# Nanobody variants against TsaE

Target, tRNA threonylcarbamoyladenosine biosynthesis protein TsaE from Porphyromonadaceae: MITLTIPSLEHLRPTARTLLDLTEGRRVFAFYAPMGTGKTTFITALCEELGVEDVMNSPTFAIVNEYAIPSREEVAFHMDCYRLETLEDALNVGFSDYLTSGAYCFVEWPEIIEGLLPEDTVRLEMYERADGARVVSCEL

Starting nanobody, numbered sequentially along the chain: EVQLVESGGGLVQPGRSLTLSCAASGFTVSSYPWGWYRQAPGKQRELVAAIVRHWLNYADSVKGRFTISRDNAKNSIYLQMNSLRPEDTALYYCAAQKYGSPDLYWGQGTQVTVSS

Structure prediction before any mutation:
Amino acid sequence: MITLTIPSLEHLRPTARTLLDLTEGRRVFAFYAPMGTGKTTFITALCEELGVEDVMNSPTFAIVNEYAIPSREEVAFHMDCYRLETLEDALNVGFSDYLTSGAYCFVEWPEIIEGLLPEDTVRLEMYERADGARVVSCEL
Amino acid sequence: EVQLVESGGGLVQPGRSLTLSCAASGFTVSSYPWGWYRQAPGKQRELVAAIVRHWLNYADSVKGRFTISRDNAKNSIYLQMNSLRPEDTALYYCAAQKYGSPDLYWGQGTQVTVSS
């Protein structure tokens, strides 16, 4: 069990760096957290630490946003399952291809696609403390 | 340069059909996400239909009446609108997601007016 605390916005990038160092070699990250916890904000920090230079936003109608990582000649997929109703929806969007591509995958609301996640997926839980700090935990 | 050009709008009676088309130039339509949006006077722009690879998504208000489709050979996206209602009156825009970014490209819109 690894637990990281993000007291404020200035701690986002250092915490993201720490998580990436602890999860070296892992590519798929699944985020289990309530609405408004800051999943997208932390995913943005992770992608920025990987070298994404584009402005990142939550997916709109597209479900999956692709971001280039120029320094690595790789890509990161930001995948948001919130609008999906069934596993078949995810298959129709092409999630099997994304999850097996070798690219980084950051998945919000992963519950409906649990059966598609690779065995070595990093499963993160996030919550907000009463003082406003965010806590990220995972088993490695 | 990416350009999106909508066509097919017009004045129609309630219960009739229209087909909107969106011709794309500057990139291919095949694997990229597409959406149709509409904006009625005094309202916010709203997503009407989306196509993401094989997944289709529709607003509740148009399910069963509207169909989005893609024709890769013509590099075009369509919106078939059946059983039109006065509430469907709006300026209709197609939108495409920019490669490697969540930003959207927009067309200039085509007007659909449903009235007796």

All structures and binding effects here are computed, not measured, and may be mistaken.

## Round 1: Trp34Ser and Leu104Phe

With Trp34Ser and Leu104Phe, computed binding goes down relative to the starting nanobody, which remains the template, the best design so far. In the template, CDR1 Trp34 only grazes target Phe61, while CDR3 Leu104 rests against it. The variant has no reliable placement, so its contacts are unknown. Serine may leave a gap beneath CDR1, or the larger phenylalanine may fit poorly.

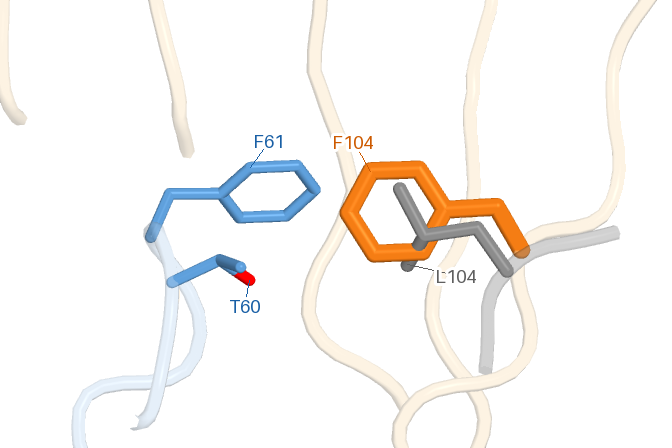
Leu104Phe beside target Thr60 and Phe61, with the old side chain gray, the new one orange and target residues blue. Each close-up shows one of several predicted models, with close polar atoms joined by dashes; the description keeps to bonds found in a majority of the models.

## Round 2: Gly35Arg and Val52Trp

Gly35Arg and Val52Trp are predicted to destabilize the complex severely. CDR1 Gly35 lies at the fringe of target Phe61, and CDR2 Val52 sits against target Phe61 and Ala62. Both replacements add considerable bulk near the same ring, so crowding is a plausible cause, though no dependable structure emerges to show it. Neither edit is kept.

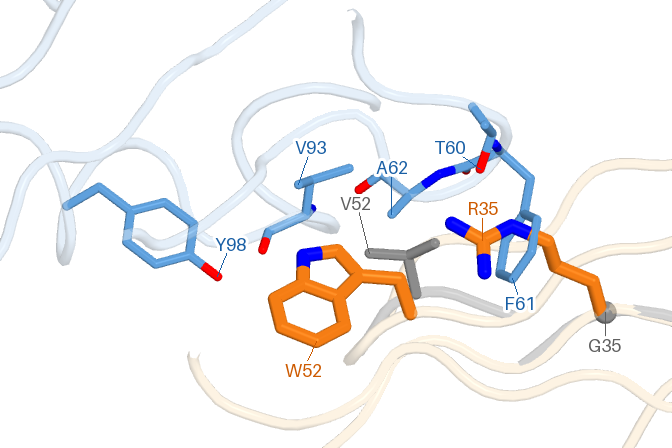
Val52Trp and Gly35Arg laid onto the template's pose, near target Phe61, Ala62 and Val93.

## Round 3: Ala50Arg and Tyr99His

The variant carrying Ala50Arg and Tyr99His is far less likely to bind, by the model, and is dropped. In the template, CDR2 Ala50 touches target Phe61, and CDR3 Tyr99 leans on target Glu66 and hydrogen-bonds to it. The new geometry is uncertain. A long, charged arginine probably suits the nonpolar contact poorly, and the shorter histidine may not reach the glutamate.

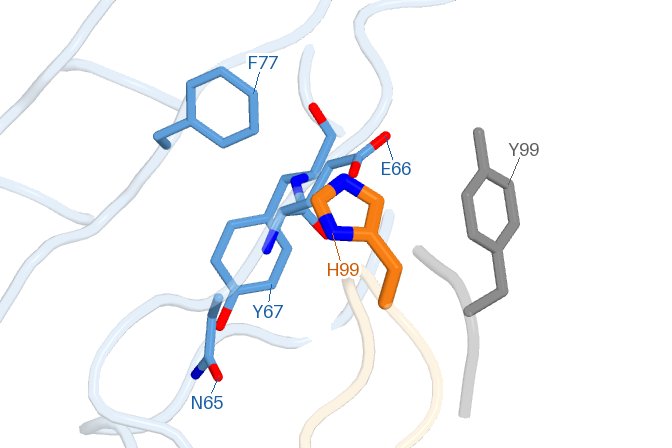
Tyr99His laid onto the template's pose, near target Asn65, Glu66 and Tyr67.

## Round 4: Pro33Ala and Gly100His

With Pro33Ala and Gly100His, computed binding goes up, and both edits enter the template. CDR1 Ala33 keeps proline's contacts with target Phe61 and Ala62. In CDR3, Gly100 hardly reaches target Asp54 and Glu66, whereas His100 lies against that glutamate and hydrogen-bonds to it.

Elsewhere, binder Arg53 trades its salt bridge with target Asp97 for hydrogen bonds to target Tyr98 and the backbone of target Val93. Binder Trp55 gains a hydrogen bond to target Asp89. The added histidine side chain is an appealing explanation, but the two edits are not separated.

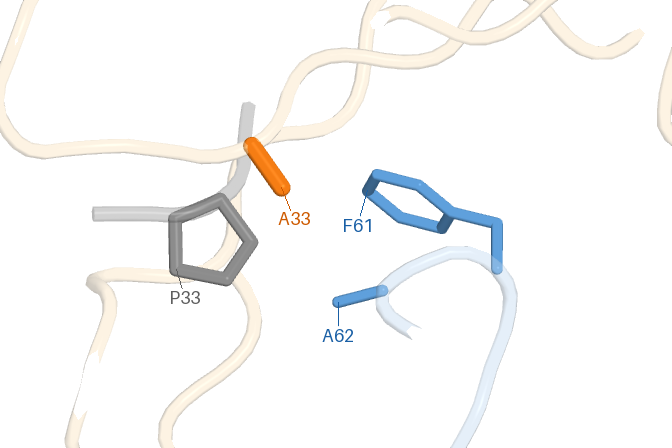
Pro33Ala beside target Phe61 and Ala62.

## Round 5: Arg53Ser and Trp55Tyr

Given Arg53Ser and Trp55Tyr in CDR2, the nanobody is predicted to bind much more weakly. Ser53 hydrogen-bonds to the backbone of target Asn92 but gives up arginine's contacts with target Val93 and Tyr98. Tyr55 still meets target Ile63, Leu84, Asp89 and Val93, yet loses packing against target Arg83 and Asn92, and its hydrogen bond moves from target Asp89 to the backbone of target Arg83. The smaller side chains may cover this patch less fully. The template stands.

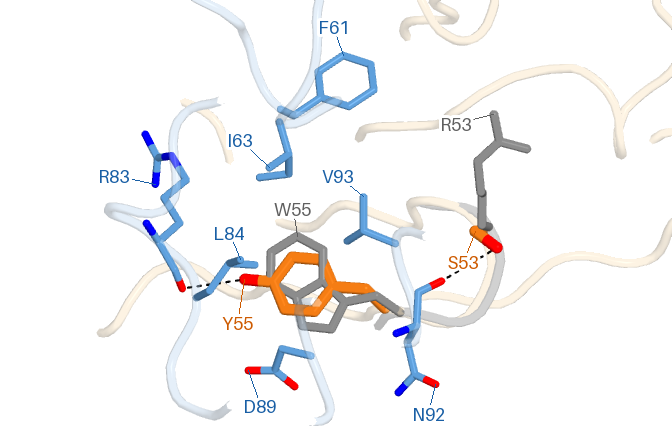
Trp55Tyr and Arg53Ser among target Ile63, Arg83, Leu84, Asp89, Asn92 and Val93.

## Round 6: Asn57Pro and Ala95Val

Asn57Pro and Ala95Val are predicted to stabilize the complex, and both are carried forward. CDR2 Asn57 only brushes target Arg83, and proline makes no lasting contact. At the base of CDR3, Val95 meets target Phe61 as alanine does, perhaps filling the space more snugly. Proline could also contribute by stiffening its segment.

Binder Gln97 now touches target Phe61 and shifts its hydrogen bond from target Asn65 to the backbone of target Ala62. Binder His100 adds a backbone-to-backbone hydrogen bond with target Glu66, while binder Ala33 and Trp55 lose contact with target Ala62 and Asn92, respectively.

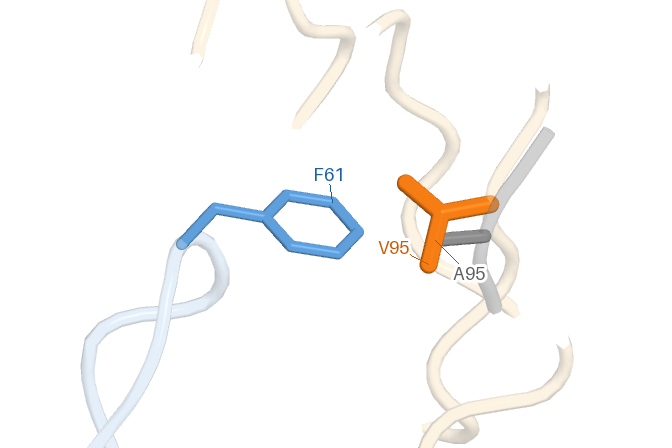
Ala95Val beside target Phe61.

## Round 7: Ala33Met and Trp34Met

Ala33Met and Trp34Met send computed binding sharply down, so the template is unchanged. Binder Ala33 sits against target Phe61, which binder Trp34 scarcely reaches. The model cannot place the variant with confidence. Methionine may be too long for position 33, or removing the neighboring tryptophan may unsettle CDR1.

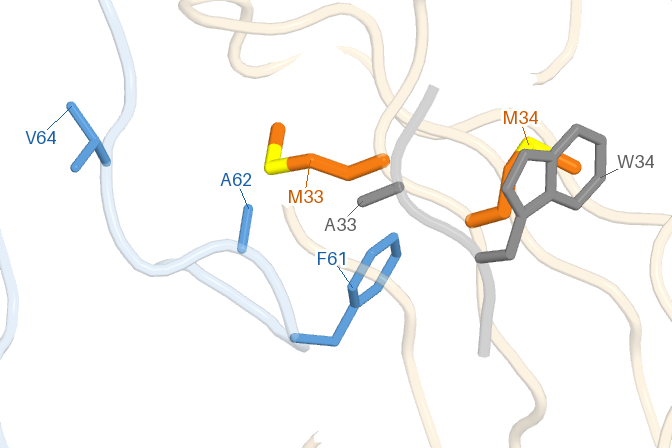
Ala33Met and Trp34Met near target Phe61, Ala62 and Val64.

## Round 8: Pro102Asn and Leu104Trp

Pro102Asn and Leu104Trp in CDR3 make binding far less likely, by the model, and are set aside. Pro102 has only glancing contacts, whereas Asn102 rests on target Tyr67 and hydrogen-bonds to it, to target Asn65 and to the backbone of target Val55. Trp104 keeps leucine's contacts with target Thr60 and Phe61.

These local contacts do not explain the drop. However, binder Gln97 and His100 lose their hydrogen bonds to the target backbone, suggesting that added bulk or the loss of proline's rigidity shifts the loop.

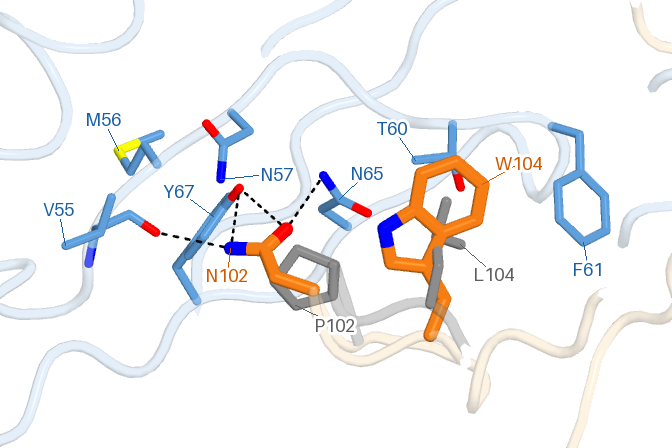
Pro102Asn and Leu104Trp near target Val55, Thr60, Phe61, Asn65 and Tyr67.

## Round 9: Val95Ala and Leu104Gln

Much weaker binding is predicted for Val95Ala with Leu104Gln, and neither is retained. Binder Ala95 still touches target Phe61, but Gln104 replaces leucine's packing against target Thr60 and Phe61 with a hydrogen bond to the threonine. Binder Val52 also leaves the ring, and binder Gln97 and His100 lose their bonds to the target backbone. Gains elsewhere, including binder Gln97 bonding to target Asn65, apparently cannot offset this and the thinner nonpolar cover.

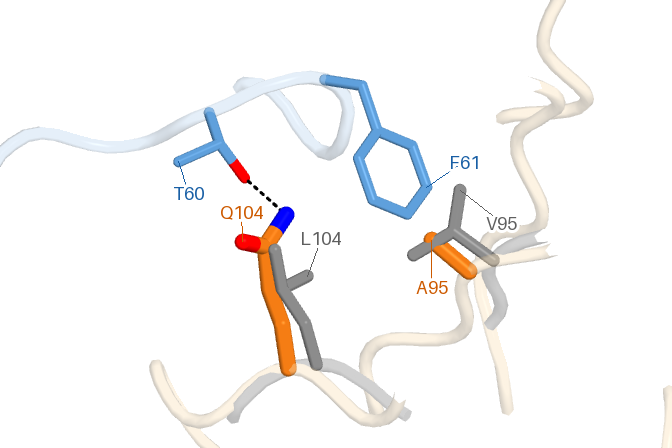
Leu104Gln and Val95Ala beside target Thr60 and Phe61.

## Round 10: Val52Leu and Trp55Leu

Val52Leu and Trp55Leu are predicted to destabilize the complex greatly. In the template, which stays, Val52 touches target Phe61, Ala62 and Val93, while Trp55 spans target Ile63, Arg83, Leu84, Asp89 and Val93. No trustworthy arrangement is found for the variant. Leucine lacks tryptophan's broad face and the ring NH that can bond to target Asp89, and it may be too large at position 52.

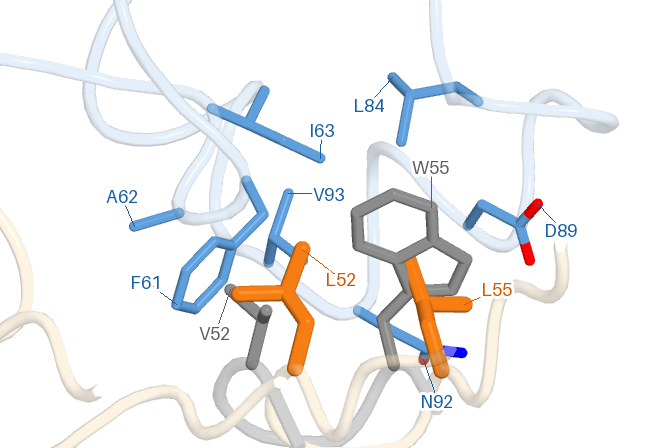
Trp55Leu and Val52Leu among target Phe61, Ile63, Leu84, Asp89 and Val93.

## Round 11: Ala33Thr and Arg53Leu

Computed binding falls steeply with Ala33Thr and Arg53Leu, and the pair is discarded. Before the edits, binder Ala33 contacts target Phe61 and binder Arg53 lies along target Val93; afterward, the binding mode is unresolved. Threonine may crowd the ring with its polar branch, while leucine gives up arginine's reach and charge.

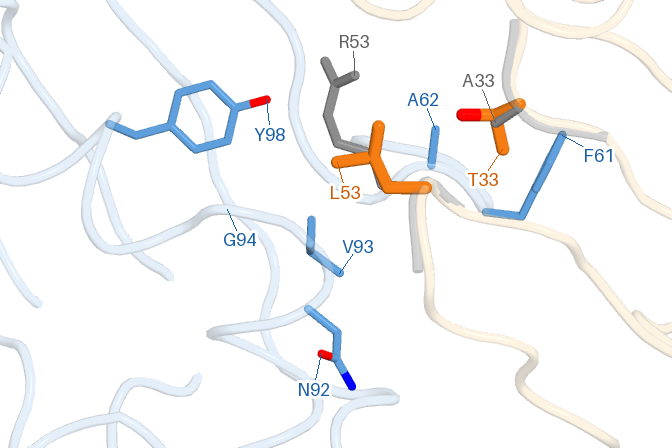
Arg53Leu and Ala33Thr laid onto the template's pose, near target Phe61, Val93 and Tyr98.

## Round 12: Val52Thr and His54Gln

By the model, Val52Thr and His54Gln leave the nanobody much less likely to bind. Binder His54 rests on target Asn92, and their backbones share a hydrogen bond. Glutamine could in principle keep that bond, but the variant cannot be positioned reliably. Threonine resembles valine in shape, yet would bring a hydroxyl among nonpolar target Phe61, Ala62 and Val93, possibly at a cost in lost hydration. The template holds.

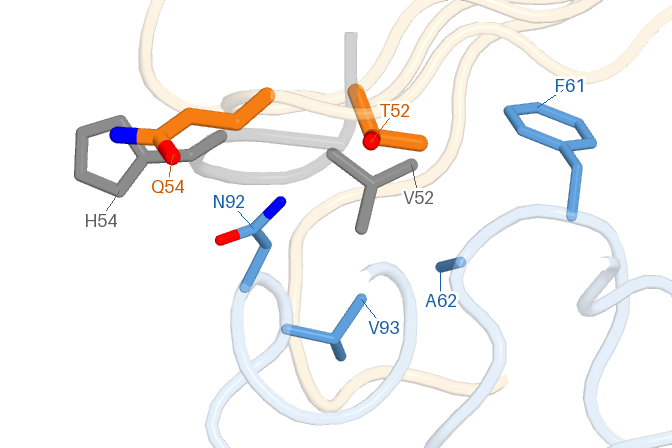
Val52Thr and His54Gln near target Phe61, Ala62, Asn92 and Val93.

## Round 13: Trp34Met and Ala50Lys

The Trp34Met and Ala50Lys variant is predicted to bind far more weakly and is not adopted. Binder Trp34 is marginal to target Phe61, whereas binder Ala50 meets it directly. The new contacts cannot be read with confidence. Like arginine in round 3, lysine probably puts too much length and charge beside the ring, though losing the tryptophan may matter too.

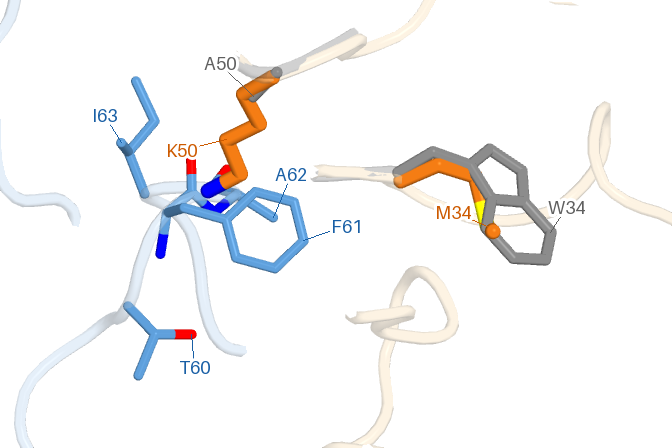
Ala50Lys and Trp34Met laid onto the template's pose, near target Thr60, Phe61, Ala62 and Ile63.

## Round 14: His54Met and His100Tyr

His54Met and His100Tyr lower computed binding, so both histidines stay. Met54 preserves the packing and backbone hydrogen bond with target Asn92. Tyr100 keeps the backbone bond to target Glu66, still lies against target Glu66 and Tyr98, and also reaches target Phe77. It loses histidine's side-chain hydrogen bonds to target Glu66 and Tyr98, however, which may outweigh the extra packing. Binder Gln97 also switches a hydrogen bond from the backbone of target Ala62 to target Asn65.

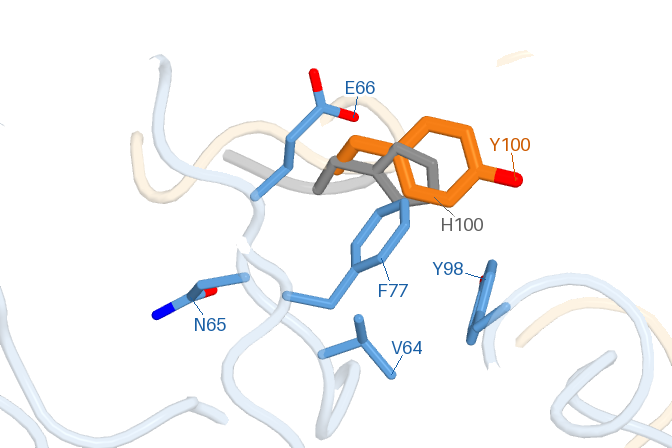
His100Tyr among target Glu66, Phe77 and Tyr98.

## Round 15: Gly35Lys and Pro102His

Strong destabilization of the complex is predicted for Gly35Lys with Pro102His, and neither goes forward. Binder Gly35 just skirts target Phe61, and binder Pro102 lightly brushes target Asn57, Asn65 and Tyr67. The variant yields no convincing complex. As rounds 2 and 8 also suggest, these residues may matter for shape, with glycine leaving room and proline constraining CDR3.

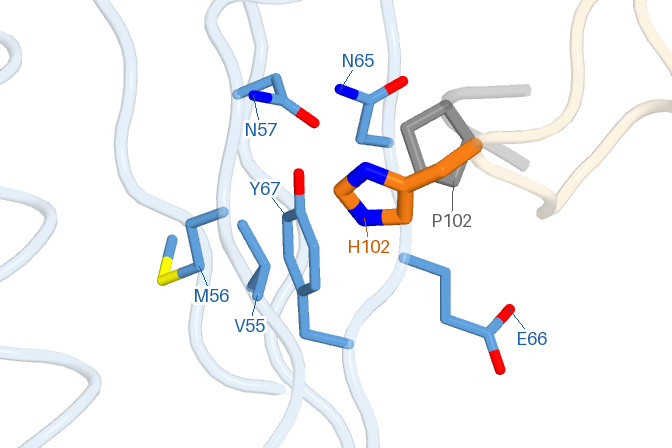
Pro102His laid onto the template's pose, near target Asn57, Asn65 and Tyr67.

## Round 16: Gln97Leu and His100Trp

With Gln97Leu and His100Trp, computed binding drops a long way, leaving the template in place. There, binder Gln97 touches target Phe61 and Ala62 and hydrogen-bonds to target Thr60 and the backbone of target Ala62. Binder His100 bonds to target Glu66 and Tyr98. The variant's placement is doubtful, but leucine's side chain cannot hydrogen-bond, and tryptophan may be too bulky to reproduce histidine's geometry.

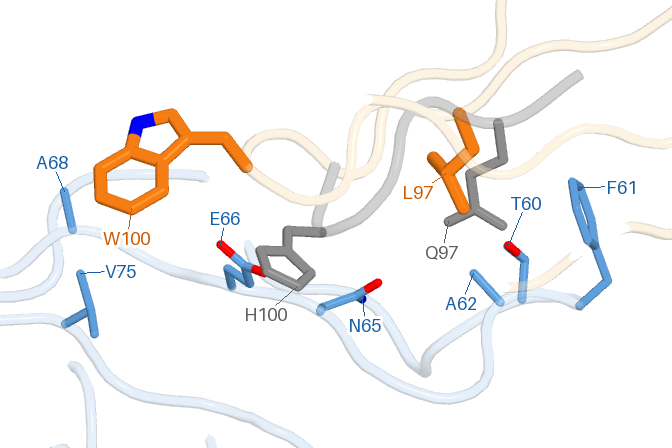
His100Trp and Gln97Leu near target Thr60, Phe61, Ala62 and Glu66.

## Round 17: His100Thr and Leu104Pro

After His100Thr and Leu104Pro, the nanobody is predicted to bind more weakly, and the edits are not kept. Thr100 still touches target Glu66 but loses histidine's hydrogen bonds and its contact with target Tyr98. Pro104 has no persistent contact where leucine meets target Thr60 and Phe61, and binder Gln97 lets go of target Ala62. The polar and nonpolar losses could both contribute.

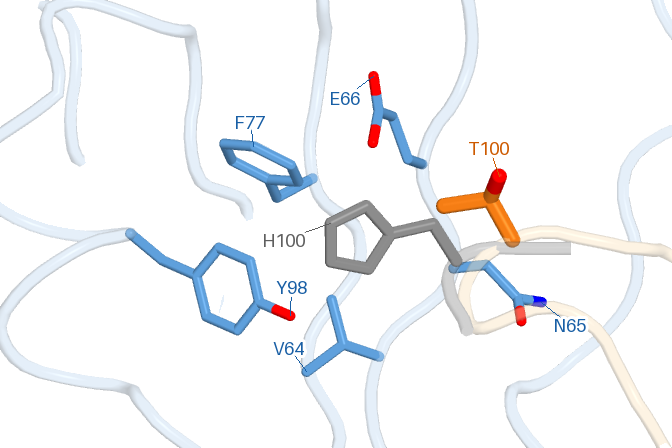
His100Thr near target Glu66, Phe77 and Tyr98.

## The best design and what TsaE wants

The best design is the round 6 template, which carries Pro33Ala, Asn57Pro, Ala95Val and Gly100His. It is predicted to bind much more tightly than the start, with moderate confidence in the modelled interface.

Its sequence: EVQLVESGGGLVQPGRSLTLSCAASGFTVSSYAWGWYRQAPGKQRELVAAIVRHWLPYADSVKGRFTISRDNAKNSIYLQMNSLRPEDTALYYCVAQKYHSPDLYWGQGTQVTVSS

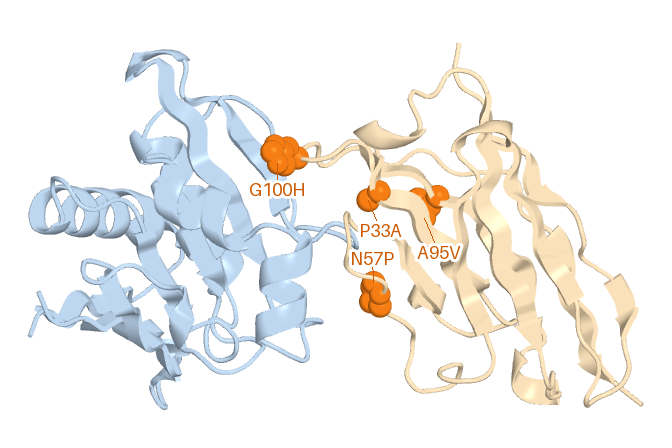
The whole complex, with TsaE pale blue, the nanobody pale orange and side chains that differ from the start as orange spheres.

The predictions favor a close-fitting, largely nonpolar pocket around target Phe61, lined by binder Ala33, Ala50, Val52, Val95 and Leu104 together with framework Tyr37 and Leu47. Small residues appear to suit binder positions 33, 35 and 50, and medium aliphatic ones suit 52, 95 and 104.

In CDR2, they favor the broad ring of Trp55 over target Ile63, Leu84 and Val93 with a hydrogen bond to target Asp89, the long Arg53 against target Val93, and a backbone bond from position 54 to target Asn92. In CDR3, they favor polar side chains: Gln97 bonding to target Thr60 and the backbone of target Ala62, and His100 to target Glu66 and Tyr98. Framework Lys63 adds a salt bridge to target Glu85, although the like-charged binder Asp60 lies nearby.

Because all edits come in pairs, these single-position preferences are inferences. The predictions argue against charge, polar substitutions or much extra bulk in the pocket for target Phe61, against replacing binder Trp34 or Pro102 merely because they touch little, and against new contacts that cost CDR3 its hydrogen bonds to the target backbone.